A glutamate on one of the target's strands sat at the heart of this site, surrounded by hydrophobic side chains and hydrogen-bonded to the backbone of a nanobody's CDR3 loop. The target was a MucB/RseB C-terminal domain-containing protein from the Pseudomonas syringae group. Every structure and every effect on binding described here was inferred by computation, and none was observed in an experiment.

Target sequence: MAWHSDWLPPGFEVSSSSVRKDPATQSSVTRLMYGDGLAQFSVFVEVVKGASSSDIRTQLGPTVAVSRRLTTPQGDMMVTVVGEGPMGTAERIALSMRNDETPVKK

Starting nanobody: QVQLQESGGGVVGPGGSLRLACAFSGRTSGLLSMAWFRQTPGEERDFVAAILLLGDSTSYGDFVEGRFTITRDNAKNTVNLQMNFLKPEDTADYYCAAGDIPFFSRDYDYWGQGTQVTVSS

The two are predicted to dock like this:
């Protein structure tokens, strides 16, 4: 089961992908790094448990952070994109995140 | 190698206020967020609040219900939790955490030793 973006800016490719689990809770964080050799965006996918937050949309100088909540069959997930670049690029990456799984065909 | 030290815990009556502080030191490059969690004996740590170190975006656990505010003080290298309208249910050990993840997971890389908050008459 893997998360990925269906869209990336021209020249961007995945440079790393990892999943970490908290052994006590079985909660997990997927981390992806996308880049073109000059700029990078980090993408995080987290399980949302017992928390209430609005989507994040913030900018500090050249760095942007954007989040969205996604509903999946396994529950609510929070996608966060952080990196140097245009806000619109971060937003589009966040909107394009997909879970690359087809575990059961019906 | 990040070191975290919580302070500001104590005993307060219902409806009271406390301000927790988390001082951090060491190599802080690469950190994305800092957070507060709380724990009662025999239970797992619950997410309280987080702040993104890139800007001031914040997130709160549902039980906070607008009563707590997380802020950052860059001059003092602290992250603070202002807790208002405290309830007996807020009694717990409060832990500061830091890591390169954004908000909700307990998978933070660095943890303090905790500061006790007790809400009782």
């Amino acid at each position: 089961m893997a998360w990925h973006s269906d869209w990336l800016p021209p020249g961007f490719e995945v440079s790393s992908s990892s999943v970490r689990k908290d052994p006590a809770t079985q909660s997990s964080v997927t981390r992806l790094m996308y880049g073109d050799g000059l700029a990078q965006f980090s993408v995080f996918v987290e399980v949302v448990k017992g928390a209430s937050s609005s989507d994040i949309r913030t900018q500090l100088g050249p760095t942007v952070a954007v989040s969205r909540r996604l509903t999946t069959p396994q529950g609510d997930m929070m996608v966060t994109v952080v990196g140097e670049g245009p806000m619109g690029t971060a937003e589009r990456i966040a909107l394009s995140m997909r879970n690359d799984e087809t575990p059961v065909k019906k | 190698q990040v070191q975290l030290q919580e302070s500001g815990g104590g005993v307060v009556g219902p409806g009271g206020s406390l301000r927790l502080a988390c001082a951090f030191s060491g190599r802080t490059s690469g950190l994305l967020s800092m957070a507060w969690f709380r724990q009662t004996p025999g239970e797992e740590r619950d997410f309280v609040a987080a702040i993104l170190l890139l800007g001031d975006s914040t997130s709160y656990g549902d039980f906070v219900e607008g009563r707590f505010t997380i802020t950052r003080d860059n001059a003092k290298n602290t992250v603070n939790l202002q807790m208002n309208f405290l309830k007996p249910e807020d009694t717990a050990d409060y832990y500061c955490a830091a890591g390169d993840i954004p908000f909700f997971s307990r998978d933070y890389d660095y943890w303090g030793q905790g500061t006790q908050v007790t809400v009782s008459s």

Residues are numbered sequentially along each chain, not by an antibody scheme. The glutamate was the target's Glu46, and its partners were the binder's Phe103, Phe104 and Ser105. Acidic CDR3 residues paired with the target's Arg20 and Arg31, while CDR2 lay against its Ile56 and Thr63. Each step made one mutation in the binder, starting from the best design so far and being compared with it.

The first step put tryptophan in place of Asp100, a CDR3 residue that formed a salt bridge with the target's Arg31. The variant was expected to be a much weaker binder, and no reliable pose emerged. Trading a small acid for a bulky ring probably suited this arginine-lined spot poorly.

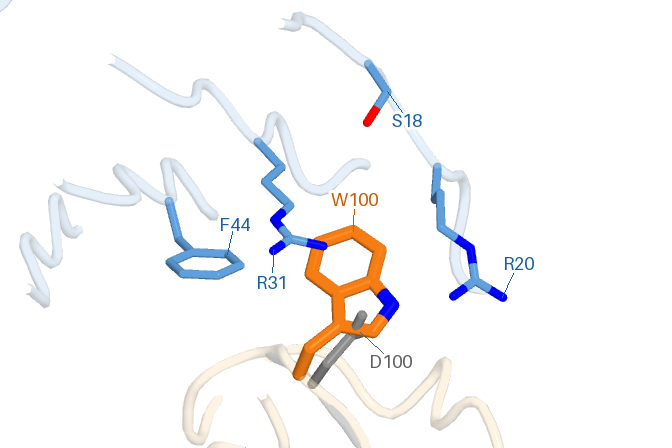
Tryptophan in place of Asp100 near the target's Arg20, Arg31 and Phe44, with the old side chain gray, the new one orange and target residues blue. Dashes in these pictures mark polar contacts in a single prediction; only those that persist from model to model count as bonds in the text.

Next came lysine in place of Arg106, which rested against the target's Thr25 from CDR3. The calculation favored this mutation, and it was carried forward. Lysine only grazed the target's Asp22 and Thr25, and the binder's Asp109 lost its salt bridge to the target's Arg20. A slimmer positive side chain may have fitted better beside Asp22, but the contacts did not clearly explain the gain.

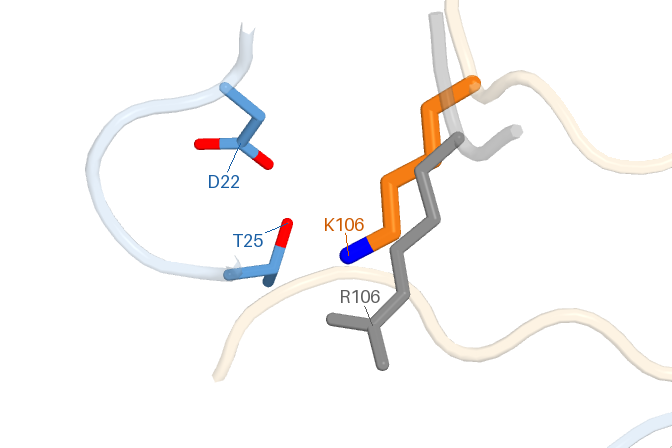
Lysine in place of Arg106, beside the target's Asp22 and Thr25.

In CDR2, isoleucine was tried in place of Ser57, which just brushed the target's Ile56. This was strongly disfavored by the calculation, which could not place the binder with confidence. A hydrophobic neighbor might seem to invite isoleucine, but there may have been no room for a branched side chain.

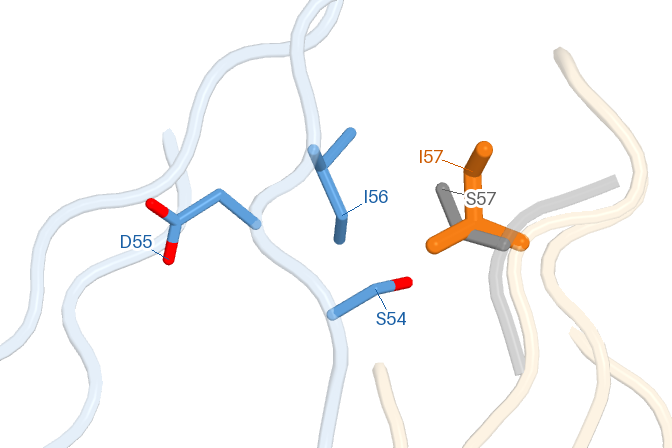
Isoleucine in place of Ser57, laid onto the earlier design's pose, near the target's Ser54, Asp55 and Ile56.

Arginine then went in place of Leu54, a CDR2 residue that lay against the target's Leu60 and Thr63 and made a backbone hydrogen bond to its Thr58. The result was expected to be a weaker binder. The pose shifted, and the arginine found no lasting contact, suggesting that a long, charged side chain was a poor match for this largely nonpolar patch.

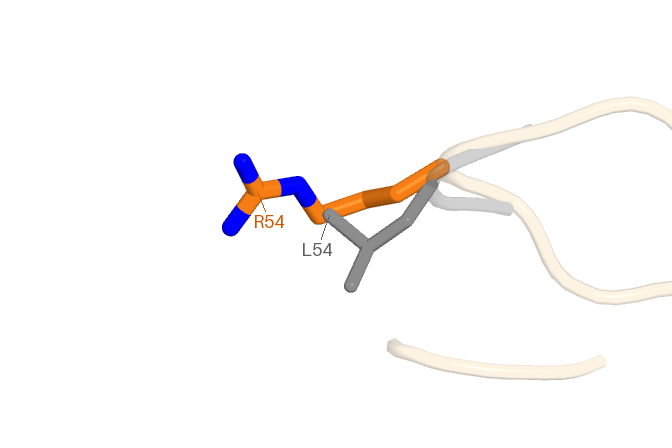
Arginine in place of Leu54, with the old binder laid onto the new pose and no target residue near enough to draw.

The following step put asparagine in place of Ser59, which hydrogen-bonded from CDR2 to the backbone of the target's Ser52 and leaned on its Ser53. Favored by the calculation, this variant became the best design so far, with Lys106 retained. The asparagine made only glancing contact with the target's Ser52, Ile56 and Met78, but its surroundings rearranged. The binder's Phe47 moved from the target's Ala51 to its Lys49, Leu54 reached the target's Ala65, and Asp100 met the target's Phe44. The binder's Tyr60 and Asp62 lost backbone hydrogen bonds to the target's Ser52 and Gly50. The benefit perhaps came from this resettling more than from any bond of the asparagine itself.

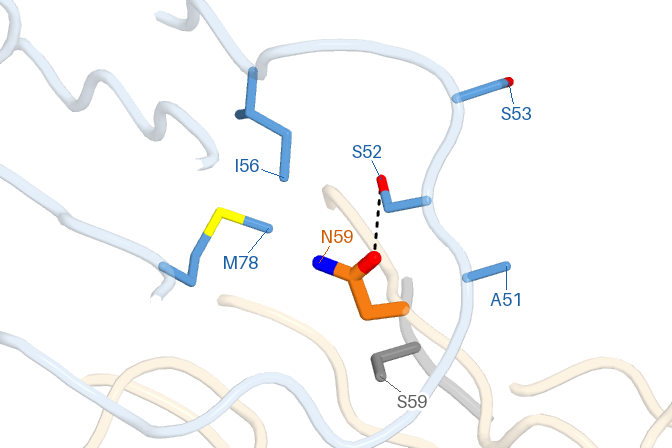
Asparagine in place of Ser59, with the target's Ala51, Ser52, Ser53, Ile56 and Met78.

Isoleucine in place of Ser57 was tried again in this new background, where the serine sat snugly against the target's Ile56. It was once more expected to be a far weaker binder, without a dependable pose. The repeat supported the idea that this position needed to stay small.

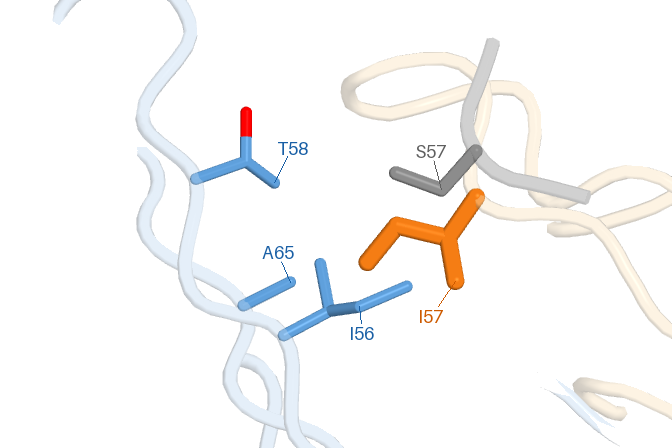
Isoleucine in place of Ser57, near the target's Ile56, Thr58 and Ala65.

Back in CDR3, alanine went in place of Asp100, which now lay against the target's Phe44. The calculation heavily disfavored it and settled on no trustworthy pose. Since both a large and a small nonpolar replacement had fared badly, bulk alone was an unlikely explanation. The carboxylate itself probably mattered, for complementing the nearby arginines or for shaping the loop.

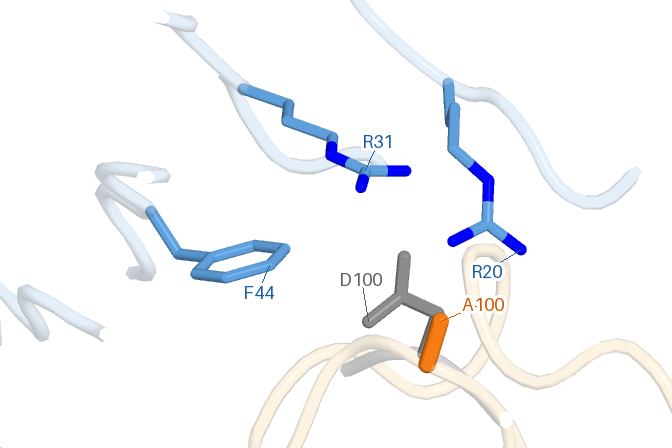
Alanine in place of Asp100, laid onto the earlier design's pose, with the target's Arg20, Arg31 and Phe44.

Another step put alanine in place of Ser105, which touched the target's Val29 and hydrogen-bonded through its backbone to the target's Glu46. A much weaker binder was expected, and the pose became uncertain. Alanine can make the same backbone bond, so the missing polar group was the likelier cause, though the contacts did not show its role.

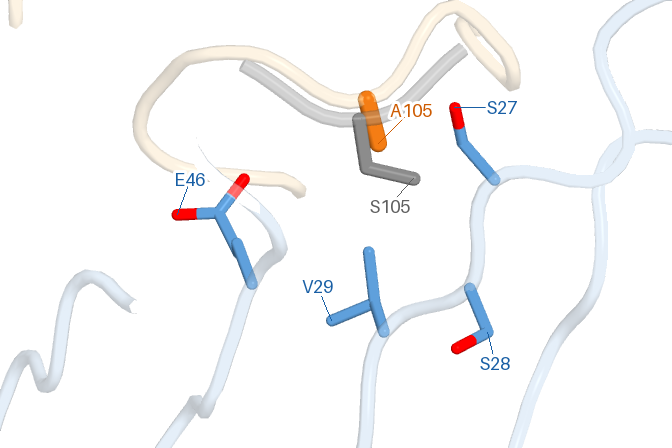
Alanine in place of Ser105, beside the target's Ser27, Ser28, Val29 and Glu46.

Glutamine was then put in place of Ile101, another CDR3 residue resting on the target's Val29. This was sharply disfavored by the calculation, with no convincing pose to inspect. A flexible amide was presumably a poor substitute for a branched hydrocarbon against valine.

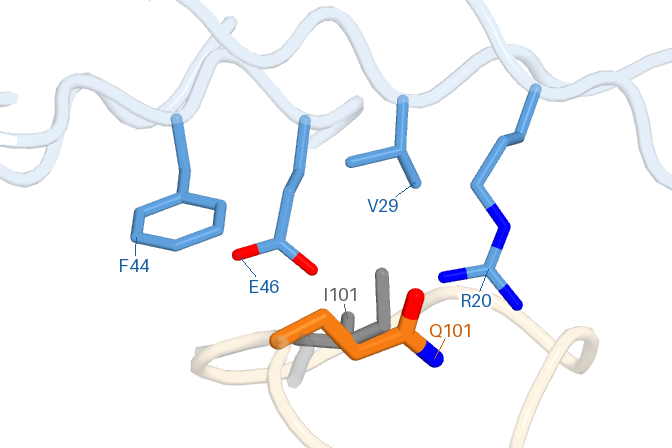
Glutamine in place of Ile101, among the target's Arg20, Val29, Phe44 and Glu46.

Isoleucine went in place of Leu54, which by then lay across the target's Thr58, Leu60, Thr63, Val64 and Ala65. The variant was expected to be a stronger binder, so Ile54 joined Asn59 and Lys106 in the best design so far. It kept contact with the target's Leu60, Thr63 and Ala65, and exchanged Thr58 and Val64 for Gln59. With size and hydrophobicity unchanged, shape was the likely reason: isoleucine branches closer to the backbone and may have sat more neatly on this patch.

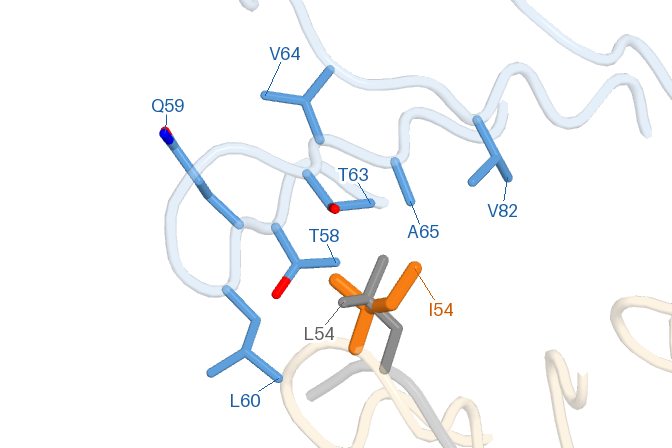
Isoleucine in place of Leu54, with the target's Thr58, Gln59, Leu60, Thr63, Val64, Ala65 and Val82.

The next mutation was asparagine in place of Phe104. This CDR3 residue lay against the target's Glu46, Val48, Lys49 and Met78, and its backbone bonded to Glu46. The calculation strongly disfavored the change and left the binder's placement unresolved. A short polar side chain probably could not cover the nonpolar surface that the ring had covered.

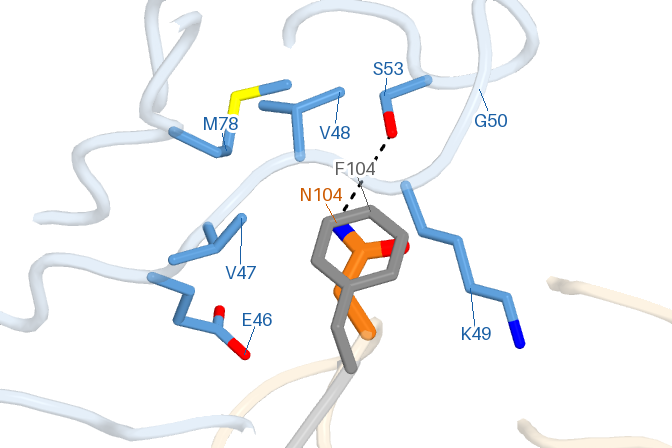
Asparagine in place of Phe104, near the target's Glu46, Val48, Lys49 and Met78.

Serine was tried in place of Pro102, which nestled among the target's Phe44, Glu46 and Thr80. It was expected to be a much weaker binder and had no reliable pose. Proline both offers a nonpolar ring and restricts the backbone, so serine may have cost packing while loosening the stretch of CDR3 that bonded to Glu46.

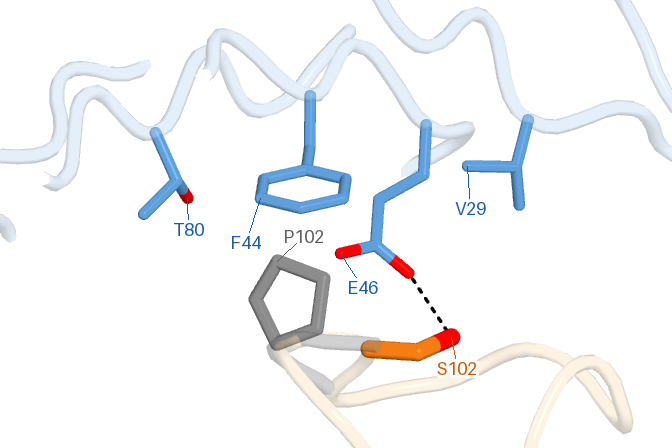
Serine in place of Pro102, with the target's Val29, Phe44, Glu46 and Thr80.

In CDR2, proline went in place of Ile54, which touched the target's Gln59, Leu60, Thr63 and Ala65. The calculation disfavored it by a wide margin. Only the contact with Thr63 remained, so the ring was probably too short to span the patch, and it may also have strained the loop.

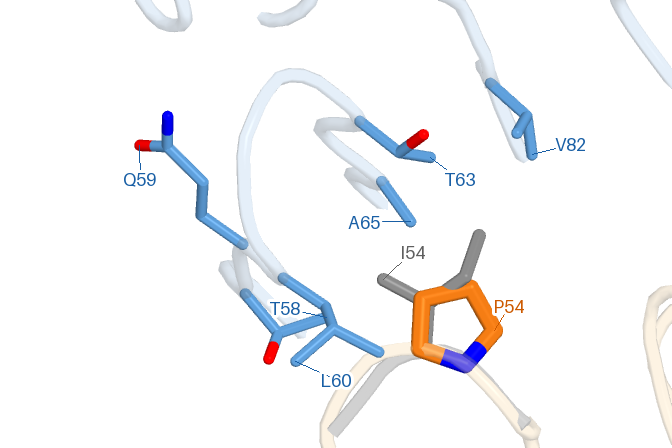
Proline in place of Ile54, near the target's Gln59, Leu60, Thr63 and Ala65.

Phenylalanine was also put in place of Ile54, on that same patch from the target's Gln59 to Ala65. Here a far weaker binder was expected. The ring spread further, reaching the target's Thr58, Val64 and Val82, and the binder's Asp100 formed a salt bridge with the target's Arg31 instead of a backbone hydrogen bond. However, the binder's Ile101 left the target's Val29, and its Asp62 lost a backbone bond to the target's Lys49. The extra bulk may have nudged the whole nanobody out of its best position.

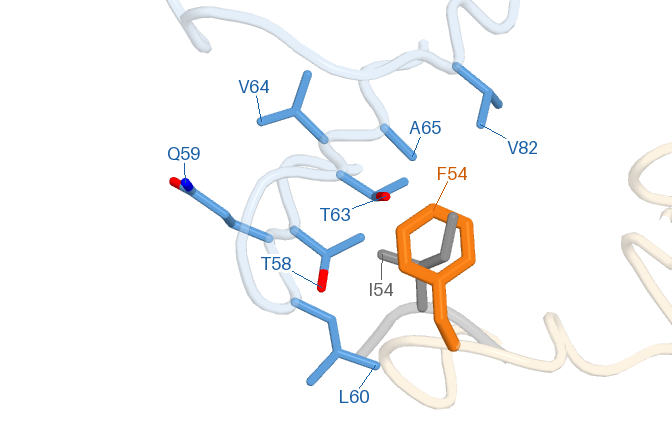
Phenylalanine in place of Ile54, with the target's Thr58, Leu60, Thr63, Val64, Ala65 and Val82.

Histidine then went in place of Ser105, the CDR3 residue touching the target's Val29 and backbone-bonded to its Glu46. The calculation neither favored nor disfavored it appreciably, and serine stayed. Histidine preserved both interactions and added the target's Ser27 and Ser28. Elsewhere the binder's Ile54 gained the target's Thr58, while Asp100 lost its backbone bond to the target's Arg31. Set beside the alanine result, this suggested that polarity mattered more here than size.

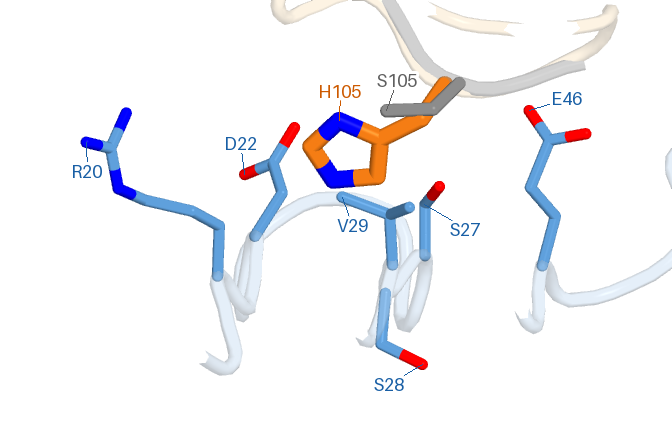
Histidine in place of Ser105, near the target's Ser27, Ser28, Val29 and Glu46.

Glycine was put in place of Phe103, whose ring lay on the target's Ile56 and whose backbone bonded to the target's Glu46. This was expected to be a weaker binder, though the drop was smaller than for the mutations tried at neighboring positions 102 and 104. The bond to Glu46 survived, and the binder's Leu52 took up contact with Ile56, perhaps partly making up for the missing ring. The binder's Phe104 gained a backbone bond to the target's Lys49, but framework residues Phe47 and Asp62 lost contacts with that target loop.

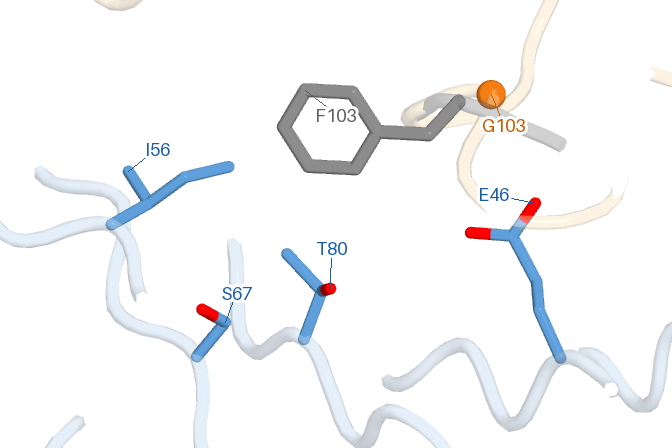
Glycine in place of Phe103, with the target's Glu46, Ile56, Ser67 and Thr80.

Methionine was tried in place of Ile54, again against the target's Gln59, Leu60, Thr63 and Ala65. It was heavily disfavored by the calculation. Methionine kept all those neighbors and added the target's Thr58 and Val64, yet the binder's Ile101 and Asp107 lost their packing against the target's Val29 and Arg20. As with phenylalanine, a longer reach in CDR2 seemed to come at the expense of CDR3.

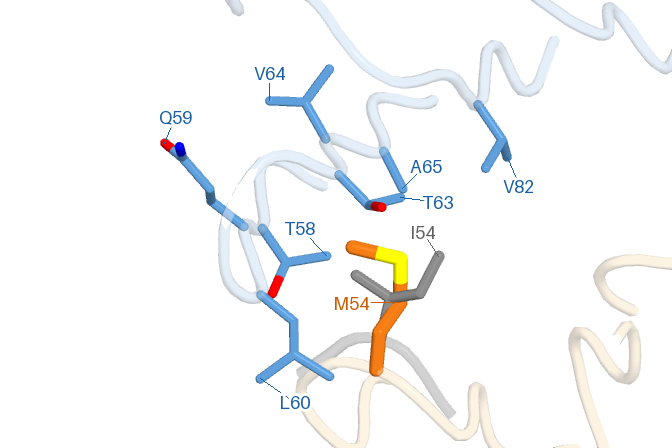
Methionine in place of Ile54, with the target's Thr58, Gln59, Leu60, Thr63, Val64 and Ala65.

Aspartate went in place of Pro102, in its niche between the target's Phe44, Glu46 and Thr80. The variant was expected to be a much weaker binder and could not be placed reliably. It gave up the proline ring, as serine had, and a negative charge beside Glu46 probably added repulsion.

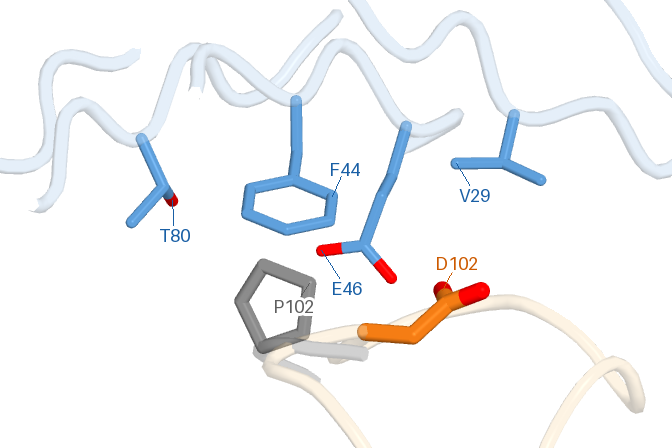
Aspartate in place of Pro102, laid onto the earlier design's pose, near the target's Val29, Phe44, Glu46 and Thr80.

Valine was put in place of Phe104, whose ring spanned the target's Glu46, Val48, Lys49 and Met78. The calculation strongly disfavored it. Valine kept its backbone bond and packing with Glu46 but reached none of the others, and the binder's Asp62 and Ile101 also lost contacts. Salt bridges from the binder's Asp100 and Asp109 to the target's Arg31 and Arg20 appeared without rescuing it. Taken with the asparagine result, this implied that the position needed a large side chain, and that being nonpolar was not enough.

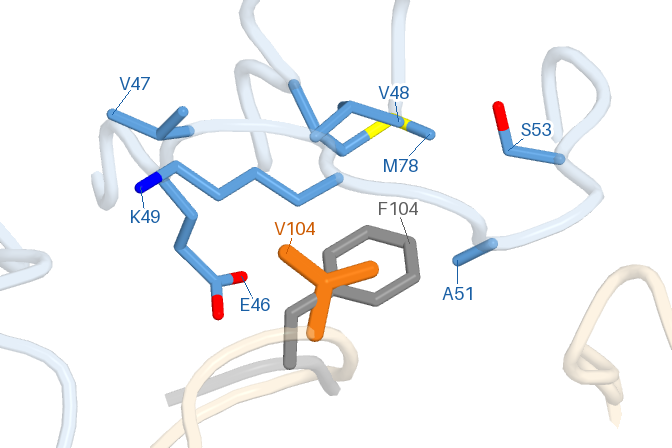
Valine in place of Phe104, near the target's Glu46, Val48, Lys49 and Met78.

The best design overall carried isoleucine in place of Leu54, asparagine in place of Ser59 and lysine in place of Arg106. It was expected to be a much stronger binder than the starting nanobody, and its interface was predicted with confidence. In that model, Lys106 formed a salt bridge with the target's Asp22, a plausible reason for its earlier gain.

Final nanobody: QVQLQESGGGVVGPGGSLRLACAFSGRTSGLLSMAWFRQTPGEERDFVAAILLIGDSTNYGDFVEGRFTITRDNAKNTVNLQMNFLKPEDTADYYCAAGDIPFFSKDYDYWGQGTQVTVSS

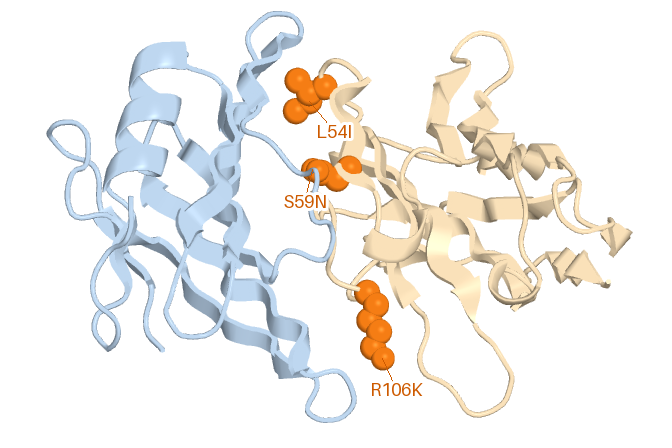
The whole final complex, with the target pale blue, the binder pale orange and the side chains that differ from the start as orange spheres.

Against this target, the predictions favored a CDR3 that presented the backbone of positions 103 to 105 to the target's Glu46, with nonpolar side chains packed around it. That meant Ile101 on the target's Val29, Pro102 against its Phe44 and Thr80, Phe103 on its Ile56, and above all the large ring of Phe104 over its Val48 and Met78. Around that core, the favored binder had aspartate at 100 near the target's Arg31, a polar residue at 105 and lysine at 106 near the target's Asp22. Its Asp107, never mutated, paired with the target's Arg20. In CDR2, the predictions favored a compact, branched hydrophobic side chain at 54, the small serine at 57 and asparagine at 59. They argued against shrinking the CDR3 core or making it polar, against removing the acid at 100, against isoleucine at 57, and against proline or long, bulky or charged side chains at 54. Extra contacts or salt bridges did not improve predicted binding when they came with a loosened CDR3 core.